Interviewer: The target is a DUF4437 domain-containing protein from Eubacteriales, possibly just one domain of it: MYEHKLVVDPETGMTIKQIRYPKGCMIPLHTHHCAHSIYVLKGTLVTSHGTFGPGEFVWHDEGVEMTHGASDEEDVDILFITNKALDMNYL

The starting binder is an antibody Fv with a heavy chain, HC, and a light chain, LC: VH: EVQLVESGGGLVQPGGSLRLSCAASGFTVRNHFVHWVRQAPGKGLEWVAYIGEKYDFIYYADSVKGRFTISADTSKNTAYLQMNSLRAEDTAVYYCARGDDRPSFITGSRLYMDYWGQGTLVTVSS VL: DIQMTQSPSSLSASVGDRVTITCRASQSVSSSLAWYQQKPGKAPKLLIYSTSNLQSGVPSRFSGSRSGTDFTLTISSLQPEDFATYYCQQYNYLPLTFGQGTKVEIK

Where does it sit?

Designer: Mainly across the target's strands and loops from V46 to V64. The first two HC binding loops cover the area around target S48, CDR-H3 reaches target H49 and E56, and LC meets target D61 and V64. Every structure and binding outcome here is computed rather than measured. Numbering runs sequentially along each chain.

Interviewer: The first step is R to K at position 110 of HC. What happens?

Designer: Predicted affinity increases, making this the baseline, the best design so far. In CDR-H3, lysine keeps arginine's salt bridge to target E56, its backbone partners H49 and T51, and its packing against F52. Contact with target G50 goes, while HC F105 now meets target E56. A slimmer positive side chain apparently suffices.

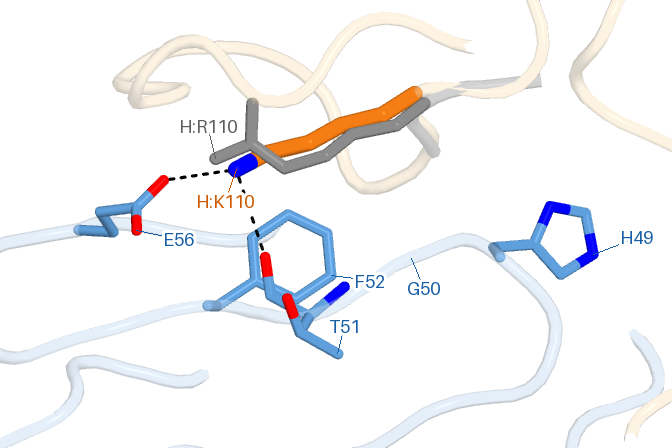
R to K at HC position 110 near target H49, F52 and E56, with the old side chain gray, the new orange and target residues blue. Only one of the repeated predictions is pictured each time, with dashes for its possible hydrogen bonds; the text goes by what most predictions agree on, which may be fewer bonds.

Interviewer: And next door, S to N at position 109 of HC?

Designer: The modelled interaction gets weaker, so serine stays. Asparagine still rests against target H49 but loses the hydrogen bond to it, and HC G108 loses its backbone bond to target W59. Although HC S104 gains a bond to target F57, the larger side chain may unsettle the loop.

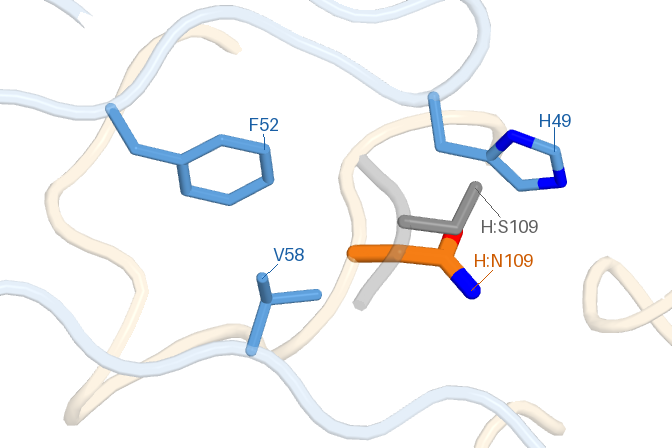
S to N at HC position 109, with target H49, F52 and V58.

Interviewer: What about R to Y at position 30 of HC, with S to D at position 30 and N to L at position 92 of LC?

Designer: That comes out far behind in the prediction and is dropped. No reliable pose emerges. In the baseline, HC R30 has no stable contact, and both LC residues graze target D61. Putting another acid and a hydrophobic group beside that aspartate could be unfavorable, but no single mutation can be blamed.

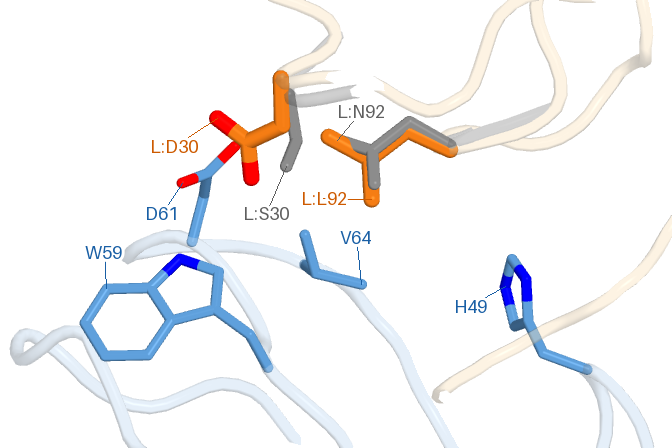
S to D at LC position 30 and N to L at 92, overlaid on the earlier pose near target W59, D61 and V64.

Interviewer: How about S to V at position 104 and L to S at position 111 of HC, plus Y to G at position 93 of LC?

Designer: The combination underperforms badly in silico and is discarded, with no trustworthy placement. Beforehand, HC S104 contacts target F52 and E56, HC L111 leans on target H49, and LC Y93 covers target V64. Shrinking the latter two plausibly removes useful packing, though the effects cannot be separated.

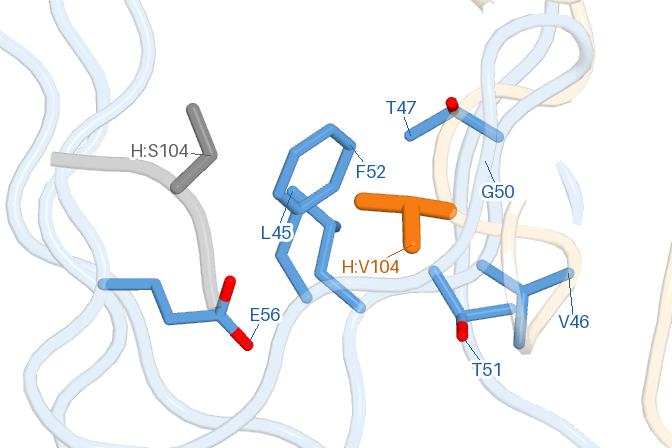
S to V at HC position 104, overlaid on the earlier pose near target T51, F52 and E56.

Interviewer: What does Q to E at position 55 of LC do?

Designer: Predicted binding is essentially unchanged, and glutamine stays. Neither residue at this CDR-L2 position holds a target contact, so the added charge has no evident partner.

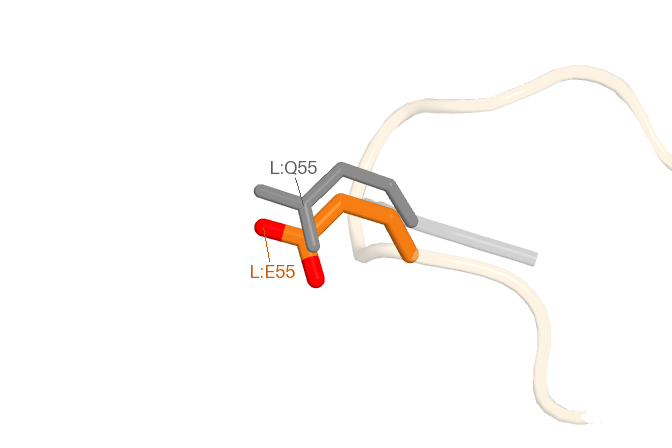
Q to E at LC position 55, with no target residue close enough to draw.

Interviewer: And V to Y at position 29 of LC?

Designer: This is predicted to boost binding and joins the baseline. Like valine, the CDR-L1 tyrosine only brushes target D61. However, LC S30 gains hydrogen bonds to that aspartate, and LC Y93 gains one to the backbone of target E62, while HC P103 leaves target E56. The benefit looks indirect, perhaps through positioning the LC loops.

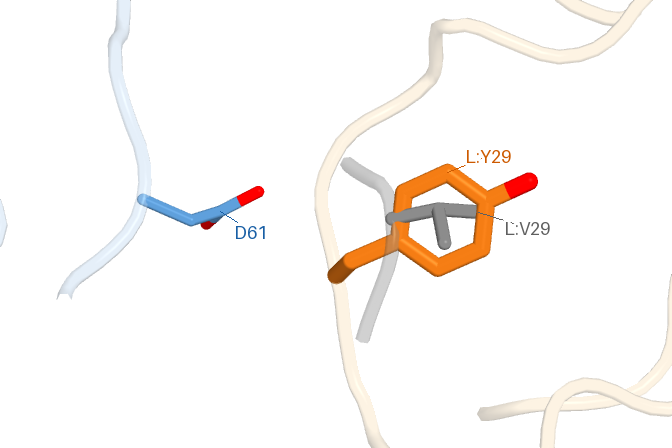
V to Y at LC position 29 beside target D61, with the old binder overlaid on the new pose.

Interviewer: The next step is Y to L at position 93 of LC. How does it fare?

Designer: Predicted affinity decreases, so tyrosine remains. In CDR-L3, leucine preserves packing with target V64 but loses target G63 and the bond to the E62 backbone. It lacks tyrosine's reach and hydroxyl, suggesting that hydrophobicity alone serves this target loop less well.

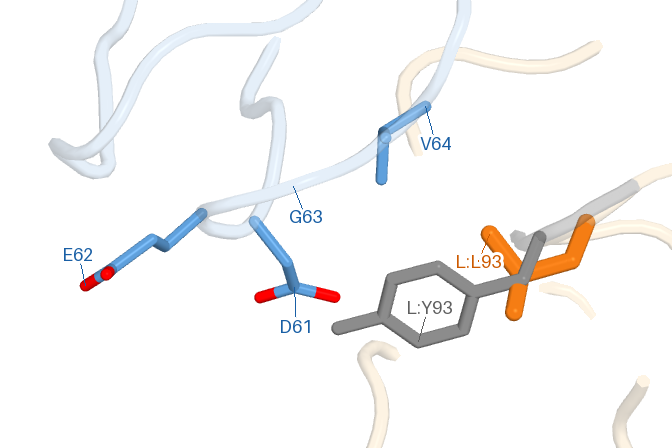
Y to L at LC position 93, with target E62, G63 and V64.

Interviewer: What about Y to W at position 59 of HC?

Designer: It comes out about level in the prediction, and the baseline stands. This CDR-H2 tyrosine lies against target L29 and S48, whereas tryptophan keeps only L29. Elsewhere, HC Y55 and P103 gain packing while LC Y93 loses contacts, changes that may offset each other.

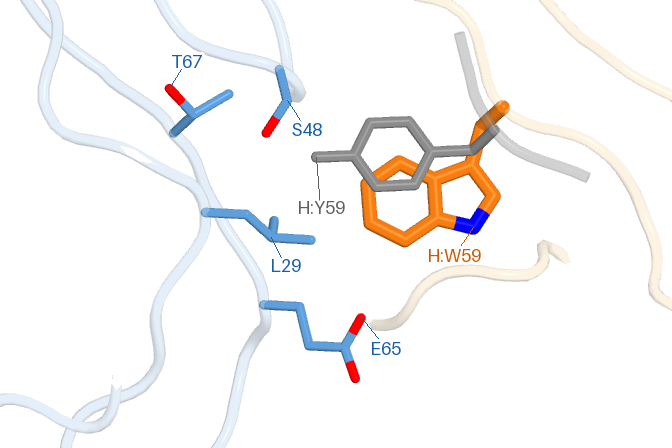
Y to W at HC position 59, with target L29, S48, E65 and T67.

Interviewer: And Y to D at position 50 of HC?

Designer: The modelled interaction gets much weaker, and the mutation is rejected. The CDR-H2 tyrosine hydrogen-bonds to the backbone of target S48. Aspartate is probably too short to replace it and may bury a charge, though the variant gives no dependable pose to check.

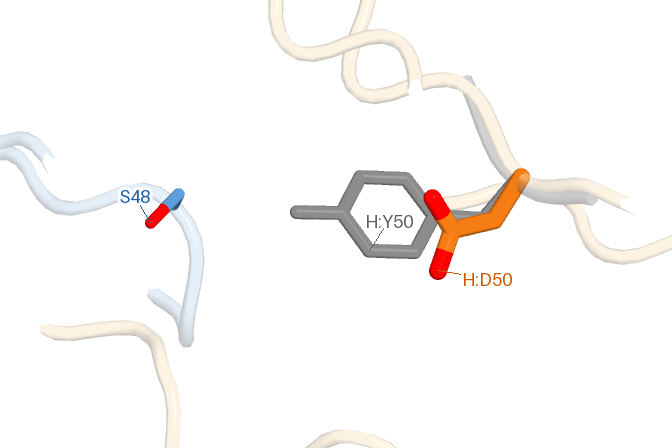
Y to D at HC position 50, overlaid on the earlier pose beside target S48.

Interviewer: What happens with Y to H at position 59 of HC?

Designer: Predicted affinity hardly moves, so tyrosine is retained. The smaller ring gives up target L29 and S48 and finds no lasting replacement. That packing seems to contribute little in this baseline.

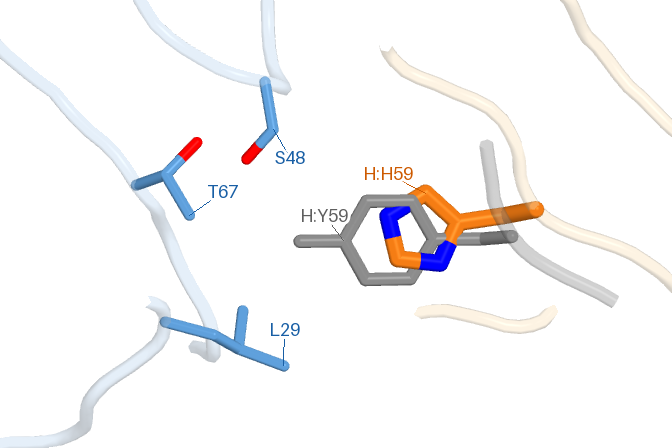
Y to H at HC position 59, with target L29, S48 and T67.

Interviewer: Now take F to Y at position 33 and I to K at position 58 of HC, with Y to V at position 29 of LC.

Designer: Together they underperform in silico, and none is kept. In CDR-H1, HC Y33 trades packing against target S48 for a bond to the T47 backbone. HC position 58 has no stable contact either way. LC S30 loses its bonds to target D61, which fits undoing the earlier LC mutation, although this step cannot isolate the cause.

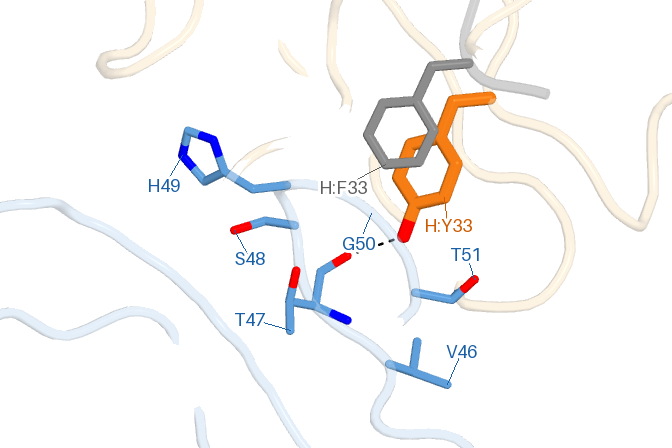
F to Y at HC position 33, with target T47, S48 and G50.

Interviewer: What of T to S at position 107 and G to F at position 108 of HC, with L to F at position 94 of LC?

Designer: That set comes out ahead in the prediction and becomes the baseline. Where threonine only skims the surface, HC S107 nestles against target F52 and V58, hydrogen-bonds to E56, and pairs its backbone with F57 and W59. HC F108 replaces glycine's backbone bond to target W59 with packing, and LC F94 settles against target H49, which leucine hardly reaches. CDR-H3 appears to fit the target strand more closely, but credit belongs to the set.

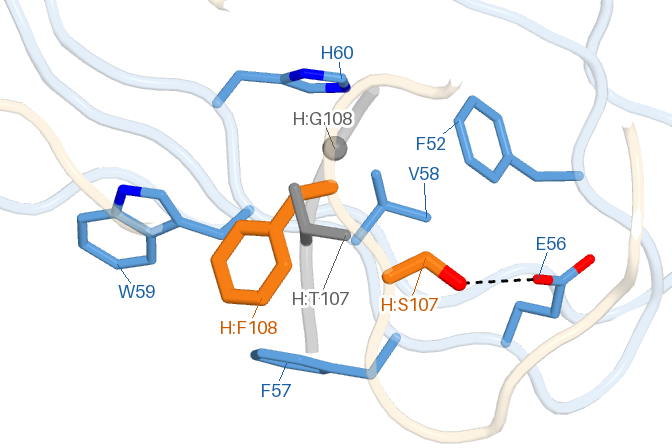
T to S at HC position 107 and G to F at 108, with target F52, E56, F57, V58 and W59.

Interviewer: And S to R at position 109 of HC?

Designer: It is predicted to diminish binding sharply, so serine stays. The complex has no convincing arrangement. Serine's hydroxyl bonds to target H49, and since asparagine also falls behind, I suspect there is little room for anything larger.

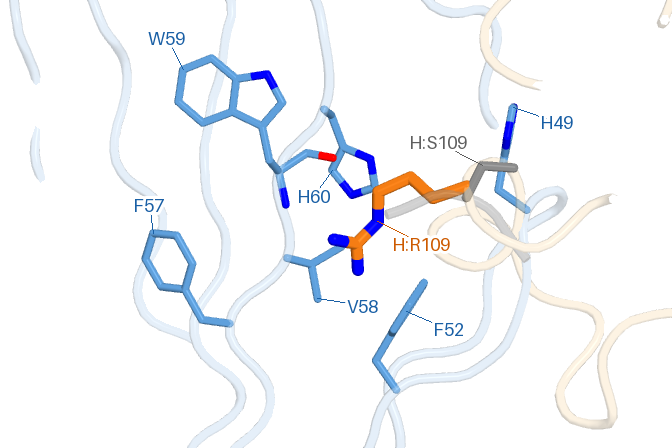
S to R at HC position 109, overlaid on the earlier pose near target H49, F52 and V58.

Interviewer: How does L to F at position 111 of HC do?

Designer: Predicted affinity decreases steeply, and leucine remains. This CDR-H3 residue sits against target H49, as do HC F33, HC S109 and LC F94. A rigid ring might crowd that cluster, but the variant's placement is too uncertain to tell.

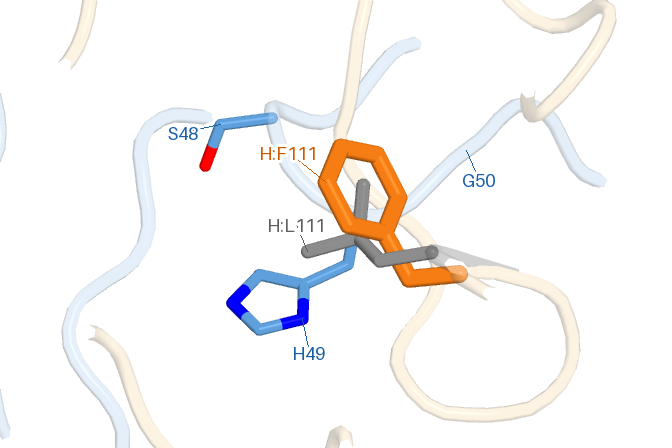
L to F at HC position 111, overlaid on the earlier pose near target S48, H49 and G50.

Interviewer: What about Y to W at position 59 of HC on this baseline?

Designer: It falls far behind in the prediction, without a credible pose, and is not kept. Tyrosine now hydrogen-bonds to target E65, a bond tryptophan may be unable to reproduce. A previously neutral mutation can evidently become costly once the interface shifts.

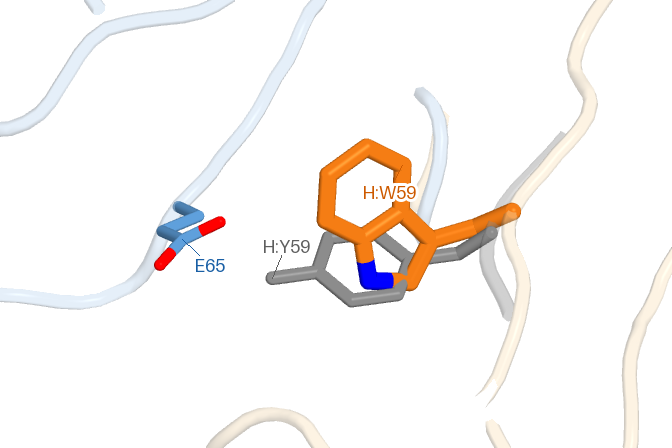
Y to W at HC position 59, overlaid on the earlier pose beside target E65.

Interviewer: Which design is best overall?

Designer: The one carrying HC S107, F108 and K110 with LC Y29 and F94. It far outperforms the start in silico, with a confidently predicted interface: VH: EVQLVESGGGLVQPGGSLRLSCAASGFTVRNHFVHWVRQAPGKGLEWVAYIGEKYDFIYYADSVKGRFTISADTSKNTAYLQMNSLRAEDTAVYYCARGDDRPSFISFSKLYMDYWGQGTLVTVSS VL: DIQMTQSPSSLSASVGDRVTITCRASQSYSSSLAWYQQKPGKAPKLLIYSTSNLQSGVPSRFSGSRSGTDFTLTISSLQPEDFATYYCQQYNYFPLTFGQGTKVEIK

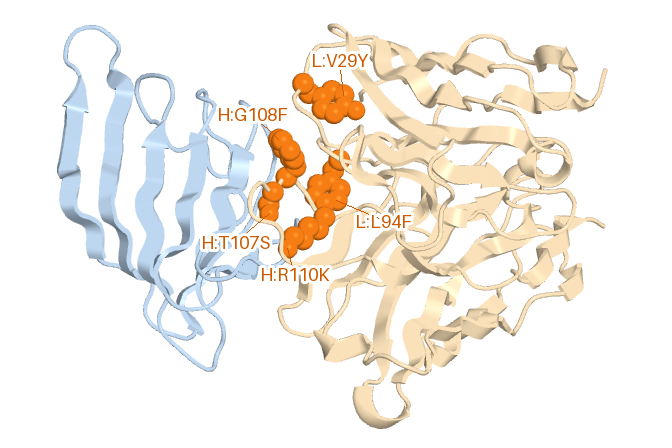
The final complex, with the target pale blue, the binder pale orange and side chains that differ from the start as orange spheres.

Interviewer: So what does this target want from a binder?

Designer: The predictions favor a CDR-H3 lying along target E56 to W59, with lysine at HC 110 pairing with E56. Small, polar HC S107 and aromatic HC F108 and LC F94 are favored as a group. Around target H49, they prefer a small hydrogen-bonding residue at HC 109 and leucine at HC 111.

Aromatic HC F33, Y55 and F57 cover the stretch from target V46 to G50. Tyrosines at HC 50, HC 59 and LC 93 supply hydrogen bonds to target S48, E65 and E62, respectively. Neutral, polar LC S30 and N92 meet target D61, apparently helped by LC Y29.

The predictions argue against extra bulk at HC 109 or 111, against replacing those hydrogen-bonding tyrosines and, less certainly, against acidic or hydrophobic replacements for the residues bonding to target D61.